An aspartate in a loop of bacterial dihydrofolate reductase, the target here, offers a negative charge beside a stretch of leucines and a phenylalanine, with lysines and a histidine nearby. A helical minibinder of 79 residues is modelled against this site. All structures and outcomes below are computer predictions, and none has been measured.

Target sequence: MLKAIVAYADNHVIGKDNDLIWHLPDDLKHFKRHTKGRTIIMGRKTWDSLGGRPLPNRRHIVITRTHGFLAEGAEVVHTLEDAIALAKHEEEVFVVGGAQIYELAMPFLDVLEITEVHALPEGDTYFPKWDSSVFDLVSQDNRPADEQHEYSFTFKTWMRKR

Starting binder: QSVLEEVLERVERFFRRNGYSDETQSRFLRLFENRVLYLSERGGREFSERSYAYIFVRFFALFFDDDDLLDEFYNVFFP

In silico complex, binder last:
């Protein structure tokens, strides 16, 4: 099962200047809960944003067009199709960004784990446009803003229709 | 004293108070410094204290499995 996990704002912004533009500790915990013990697929920019280091207790597959790119602690491939093939026997595999990788993966995604951040920030990076009519919304969990969360947000799970 | 130096001092105190080894602290701080340097080169400007705090908290959340300490770490910057 191929899944995407992403937090994006109401205007679909996911980042600015190769960085996050909000802070939501419960979303970071949510990301960890879903991805721990699983394989994560990412582009080179997302790998670089981790400091070029693997997260604990996860298999990392990095997609780049750069030949000879070395990523210690990760498996490097050059296409999304090769990344999917490397993980084809796994029950759950997560695409974790960036925007180009989400766009390439969209036709293959079975599940979207979306965090909707209820803000309209300025940004330069966006989650790709997607057709919600081919997915069913199967769960929703609304979270209010609080002393640790500047914005309210909603966890949503979408499953592709059969 | 720069904003970065003030933030680093608070992070170092947090790590000491919570019993992290010098080696663990040094590895974490290298990741942070490399990320800040990368963003600096692309953005061309110094970061605010809030921006540094967000980078620290994200890296702490992703690389450490102590969610109770994450809440405490966040409160170092945002009481």
């Amino acid at each position: 099962m191929l899944k995407a996990i992403v937090a994006y704002a109401d205007n679909h912004v996911i980042g600015k200047d190769n960085d996050l533009i909000w802070h939501l500790p419960d979303d970071l915990k949510h990301f960890k809960r879903h991805t721990k013990g699983r394989t994560i697929i990412m582009g080179r920019k997302t790998w670089d944003s981790l400091g070029g280091r693997p997260l604990p207790n996860r298999r990392h597959i990095v997609i780049t067009r750069t030949h000879g790119f070395l990523a210690e602690g990760a498996e490097v491939v050059h296409t999304l199709e090769d990344a999917i093939a490397l993980a084809k026997h796994e029950e759950e595999v997560f695409v974790v960004g960036g925007a180009q990788i989400y766009e390439l993966a969209m036709p293959f995604l079975d599940v979207l784990e979306i965090t909707e951040v209820h803000a309209l920030p300025e940004g330069d990076t966006y989650f790709p446009k997607w057709d919600s009519s081919v997915f069913d919304l199967v769960s929703q969990d609304n979270r209010p803003a609080d002393e640790q969360h500047e914005y309210s947000f909603t966890f949503k799970t979408w499953m592709r229709k059969r | 004293q720069s904003v970065l130096e003030e933030v680093l001092e608070r992070v170092e105190r947090f790590f000491r108070r919570n019993g992290y080894s010098d080696e663990t602290q040094s590895r974490f701080l290298r990741l942070f410094e490399n990320r800040v340097l990368y963003l600096s080169e692309r953005g061309g400007r110094e970061f605010s204290e809030r921006s540094y705090a967000y980078i620290f908290v994200r890296f702490f959340a992703l690389f450490f499995d102590d969610d109770d300490l994450l809440d405490e770490f966040y409160n170092v910057f945002f009481p």

At the start, binder Arg58 forms a salt bridge with that aspartate, target Asp19. The binder's third helix covers the hydrophobic stretch, and its fourth faces the lysines and histidine. Every mutation is made in the binder, on the working design, meaning the best so far.

The first step changes alanine 61 to methionine, phenylalanine 63 to isoleucine and asparagine 75 to leucine. Ala61 rests on target Leu28, its backbone hydrogen bonded to Lys32, while Phe63 lies on target Leu55 and Asn75 grazes target Gln148. Predicted binding is far weaker. The model finds no reliable placement; methionine may crowd the space alanine fits, though any of the three could be responsible.

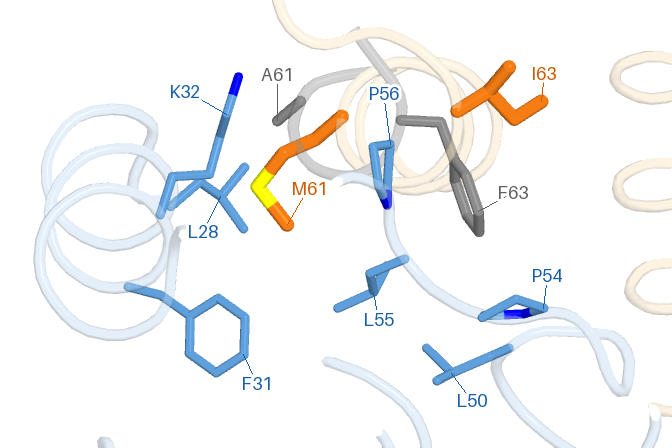
Alanine 61 to methionine and phenylalanine 63 to isoleucine near target Leu28, Lys32 and Leu55, with old side chains gray, new ones orange and target residues blue. Each close-up shows one of several predicted models, with close polar atoms joined by dashes; a bond that most other predictions lack is treated as absent in the text.

Next comes phenylalanine 63 to valine alone, replacing the ring that lies on target Leu55. The variant ranks worse. Its position on the target becomes uncertain, plausibly because short, branched valine cannot cover the hydrophobic surface that the ring reaches.

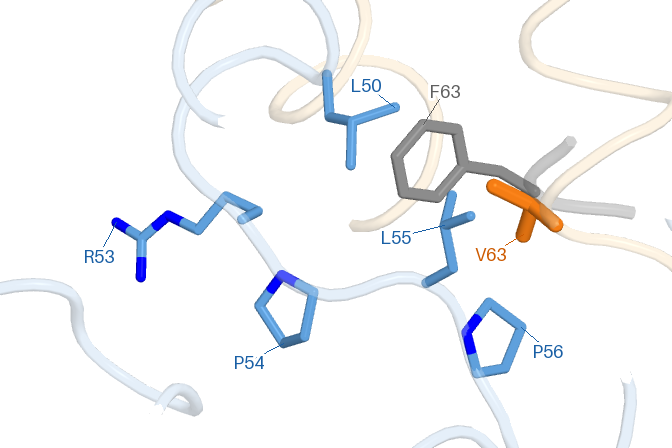
Phenylalanine 63 to valine, beside target Leu50, Leu55 and Pro56.

Arginine 42 to lysine is paired with tyrosine 74 to valine. Arg42 only brushes target Asn18, and Tyr74 sits against target His23 and Gln148. The ranking is about level, so the working design stays. Lys42 makes no lasting contact, and Val74 meets target Pro25 and Gln148. Binder Tyr54, Arg58 and Asn75 gain hydrogen bonds to target Glu150, Ser49 and Gln148 respectively, perhaps offsetting the lost ring.

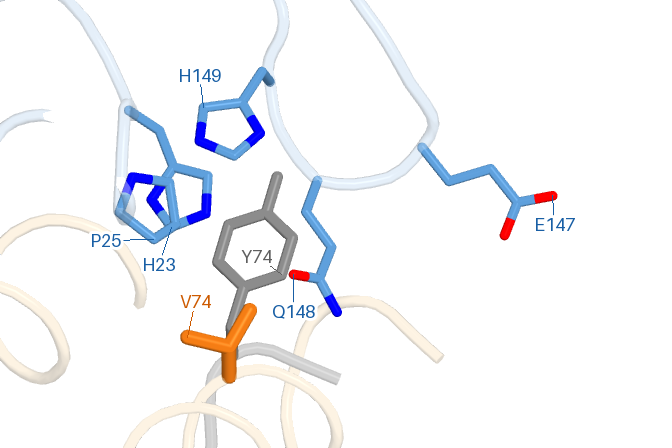
Tyrosine 74 to valine, among target His23, Pro25 and Gln148.

The following step combines arginine 35 to glutamine, aspartate 65 to tyrosine and tyrosine 74 to glutamine. Arg35 hydrogen bonds to the backbone of target Asn18 and leans on Ser49, Asp65 forms a salt bridge with target Lys36, and Tyr74 touches target His23 and Gln148. Predicted binding weakens. No dependable pose emerges, and removing charged anchors from separate parts of the interface is a likely cause.

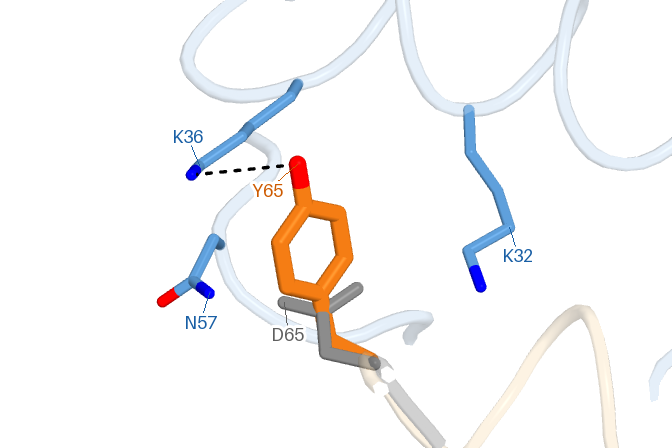
Aspartate 65 to tyrosine, near target Lys32, Lys36 and Asn57.

Arginine 30 to aspartate reverses a charge in the second helix, where the arginine has no regular target partner. Predicted binding is essentially unchanged, and the mutation is not kept. Asp30 just grazes target Arg53, apparently too lightly for the opposite charges to matter.

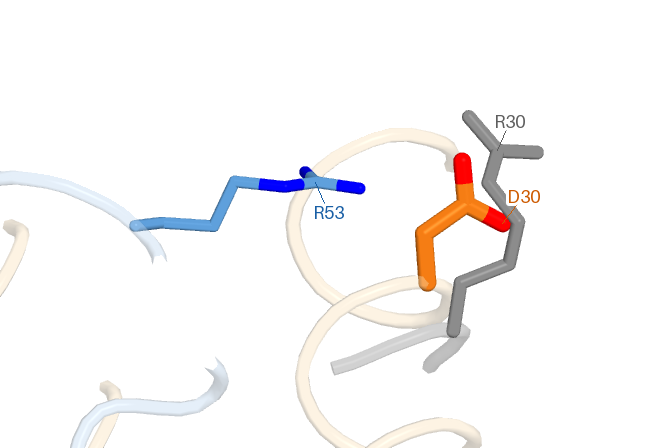
Arginine 30 to aspartate, with target Arg53.

Alanine 53 to lysine comes with tyrosine 74 to tryptophan and asparagine 75 to glycine. Ala53 makes no consistent target contact, Tyr74 lies against target His23 and Gln148, and Asn75 skims the same glutamine. This combination ranks worse. The binder has no clear placement; tryptophan could be too bulky, glycine could loosen the fourth helix, or lysine could disturb the fold.

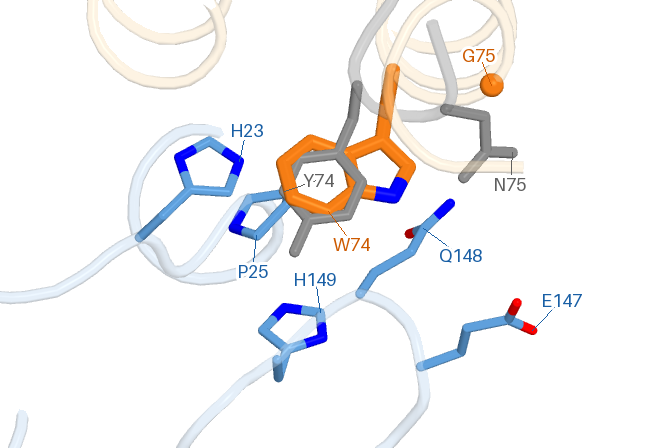
Tyrosine 74 to tryptophan and asparagine 75 to glycine, near target His23 and Gln148.

Phenylalanine 63 to tyrosine adds a hydroxyl to the ring on target Leu55. The two designs rank about equally, and phenylalanine stays. Tyr63 hydrogen bonds to the backbone of target Leu50 and Arg53 and lies along Pro54, Leu55 and Pro56. Those bonds may only repay the cost of taking the hydroxyl out of water. Alongside the valine result, this suggests that the ring is what counts.

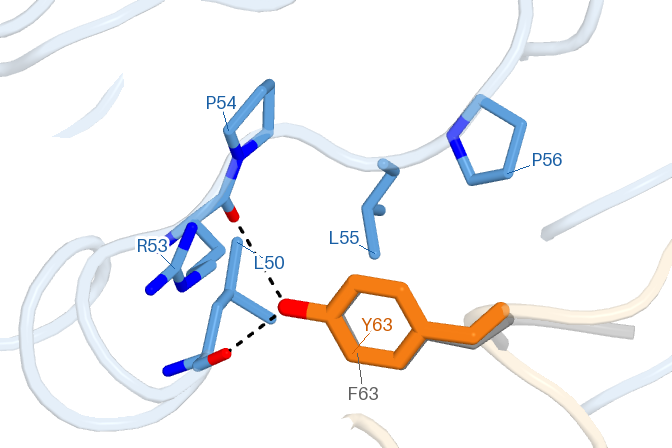
Phenylalanine 63 to tyrosine, beside target Leu50, Arg53 and Leu55.

Arginine 35 to asparagine is tried with phenylalanine 64 to asparagine. Arg35 reaches target Ser49 and the Asn18 backbone, while the backbone of Phe64, in a binder loop, bonds to target Lys32. Predicted binding is much weaker. The model cannot place the variant with confidence. Asparagine lacks arginine's reach and charge, and losing the phenylalanine may also unsettle the loop.

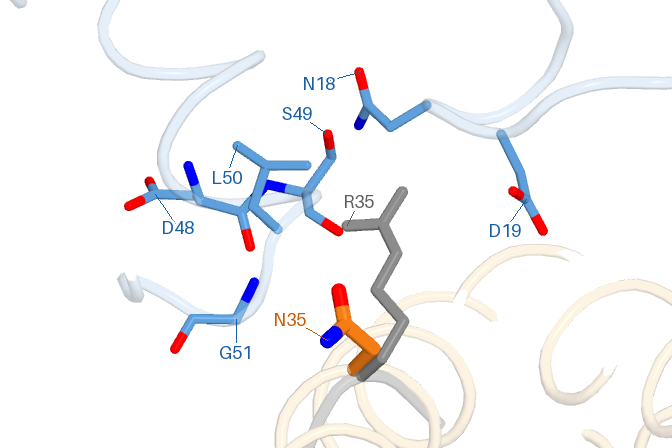
Arginine 35 to asparagine, with the variant laid onto the earlier design's pose near target Asn18, Asp19 and Ser49.

Another step makes leucine 39 to lysine, valine 57 to glutamine and phenylalanine 59 to asparagine. Leu39 rests on target Asn18 and Asp19, Val57 on target His23, and Phe59 lightly on target Ser49 and Leu50. The result ranks worse. No convincing complex is found, possibly because trading hydrophobic side chains for polar ones undermines both the interface and the binder's core.

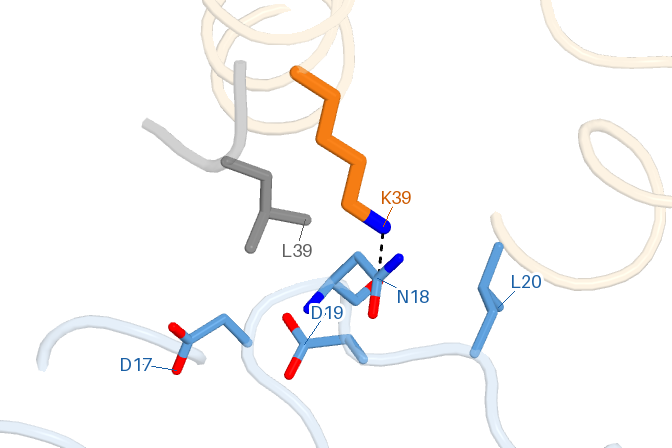
Leucine 39 to lysine, along target Asp17, Asn18, Asp19 and Leu20.

Glutamine 1 to arginine and phenylalanine 32 to valine alter the binder's tip and second helix, where neither residue has steady contact with the target. Predicted binding is stronger, and both mutations enter the working design. The new residues have no steady target partners either, so contacts do not explain the gain.

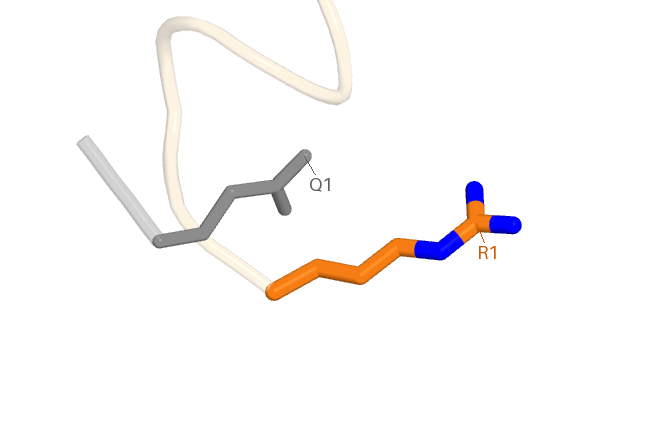
Glutamine 1 to arginine, with the old binder laid onto the new pose and no target residue close enough to draw.

Leucine 31 to phenylalanine, isoleucine 55 to methionine and phenylalanine 64 to isoleucine follow. Leu31 now sits on target Gly51 and Arg53, Ile55 has no regular target contact, and the Phe64 backbone bonds to target Lys32. The variant ranks worse. Phe31 keeps only Arg53, Met55 gains no partner, and Ile64 loses the backbone bond. Binder Asp65 gains a salt bridge to target Lys32 and binder Asp71 touches target Gln148, but these seem not to make up for the losses.

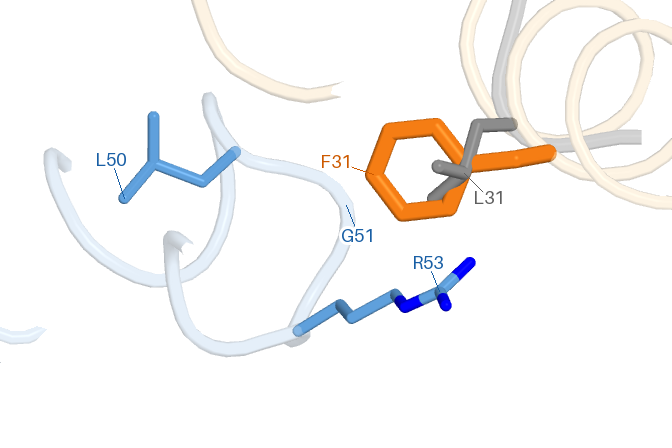
Leucine 31 to phenylalanine, near target Leu50, Gly51 and Arg53.

Tyrosine 74 to histidine replaces the ring lying against target His23 and Gln148. Predicted binding strengthens, and the histidine is carried forward. His74 keeps both contacts and adds a hydrogen bond to target His23. A compact ring with polar nitrogens probably suits this polar edge, although the earlier valine shows that a ring is not essential.

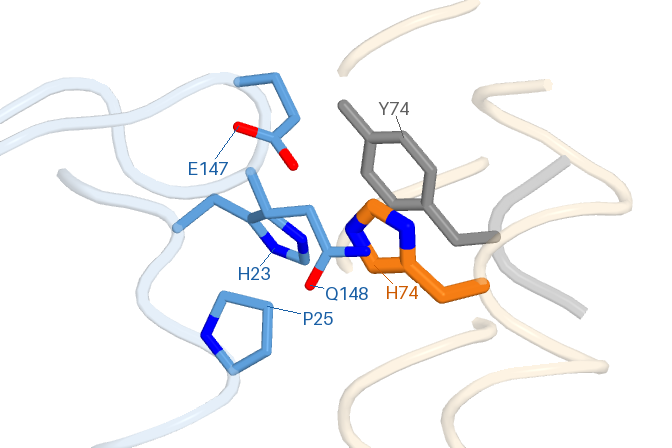
Tyrosine 74 to histidine, among target His23, Pro25 and Gln148.

Aspartate 65 to leucine is combined with aspartate 71 to lysine and asparagine 75 to threonine. Asp65 pairs with target Lys36 and hydrogen bonds to Asn57, Asp71 forms a salt bridge with target Lys29, and Asn75 brushes target Gln148. This design ranks far worse. It has no reliable pose, most likely because it strips away acidic partners and sets a positive charge opposite the target's lysines.

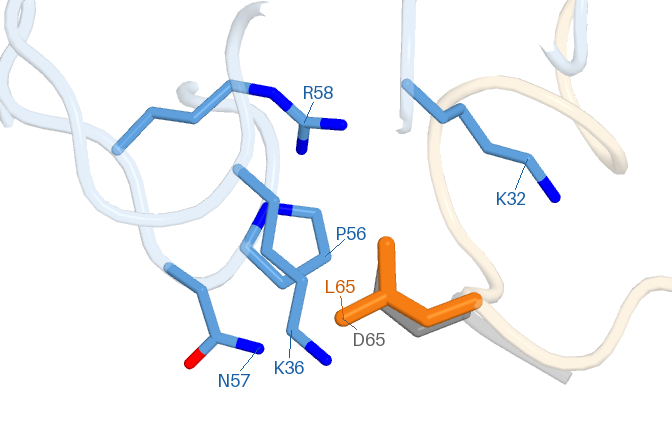
Aspartate 65 to leucine, near target Lys32, Lys36, Asn57 and Arg58.

Phenylalanine 64 to proline comes with asparagine 75 to serine and phenylalanine 78 to tryptophan. The Phe64 backbone bonds to target Lys32, Asn75 grazes target Gln148, and Phe78 has no lasting target contact. Predicted binding is far weaker. The placement is uncertain; proline restricts the backbone and could distort the loop facing target Lys32, but its effect is not isolated.

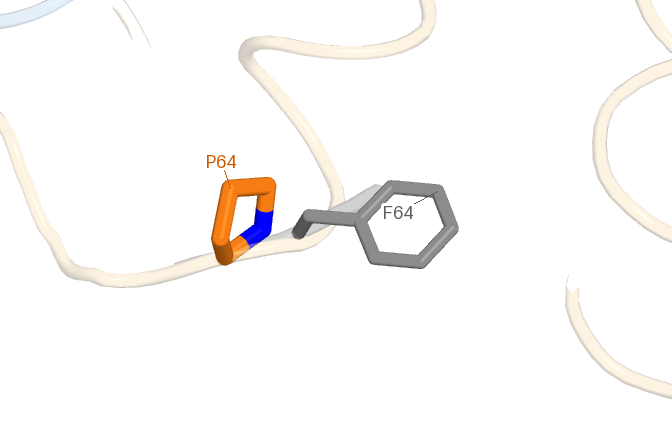
Phenylalanine 64 to proline, with no target residue near enough to be shown.

Arginine 17 to glutamate, arginine 42 to valine and glycine 43 to lysine affect the first two helices, at positions currently without steady target contacts. The variant ranks better, and all three join the working design. Only Lys43 reaches the target, lying against Asp17. Its positive charge may suit that acidic loop, and replacing glycine may steady the helix, but the credit belongs to the set.

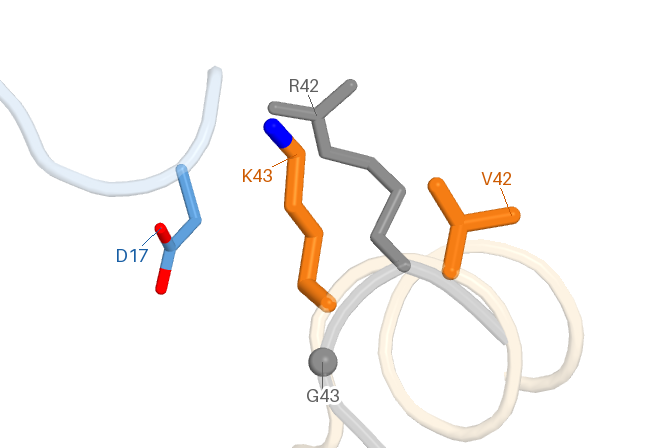
Glycine 43 to lysine and arginine 42 to valine, with target Asp17.

Arginine 30 to aspartate returns alongside tyrosine 54 to arginine. Arg30 still lacks a target partner, and Tyr54 rests on target His23. Predicted binding holds about steady, so neither is kept. Asp30 again skims target Arg53, while Arg54 retains His23 and forms a salt bridge with target Glu150. Binder Leu62 loses contact with target Leu55, which may cancel any benefit.

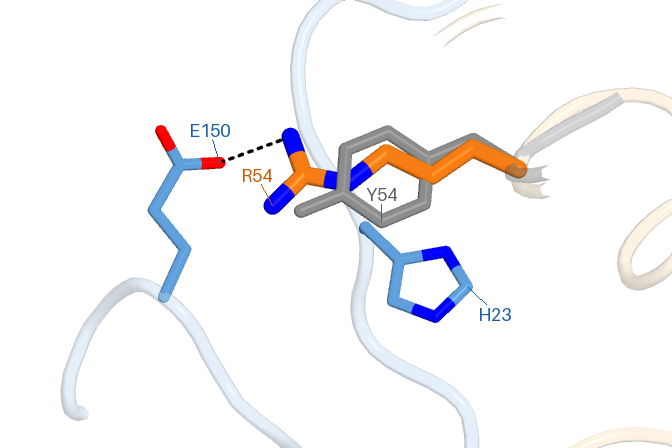
Tyrosine 54 to arginine, with target His23 and Glu150.

The best design overall ranks far better than the start and has a confidently predicted interface. It carries Arg1, Glu17, Val32, Val42, Lys43 and His74.

Final binder: RSVLEEVLERVERFFRENGYSDETQSRFLRLVENRVLYLSEVKGREFSERSYAYIFVRFFALFFDDDDLLDEFHNVFFP

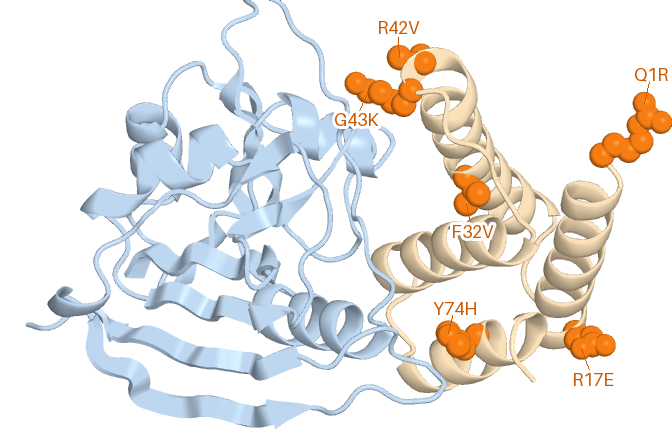
The final complex, with the target pale blue, the binder pale orange and side chains that differ from the start as orange spheres.

For this target, the predictions favor a hydrophobic center flanked by matched charges. Binder Ala61, Leu62 and an aromatic ring at 63 cover target Leu28, Phe31 and Leu55, with binder Phe59 on target Leu50. On one flank, binder Arg35, Arg45 and Arg58 pair with target Asp19, and binder Lys43 meets target Asp17. On the other, binder Asp65, Asp67 and Asp71 pair with target Lys36, Lys32 and Lys29 respectively, and Asp65 also reaches target Arg58. Around target His23, binder Tyr54 and Val57 supply packing, and histidine is favored at binder position 74.

The clearest mutation to avoid is valine at binder position 63. On the less certain evidence of combined mutations, the predictions also disfavor shortening binder Arg35, removing the aspartates that face the target's lysines, replacing binder Phe64, and making the binder's hydrophobic contact residues polar. Extra hydrogen bonds or salt bridges do not by themselves guarantee stronger predicted binding.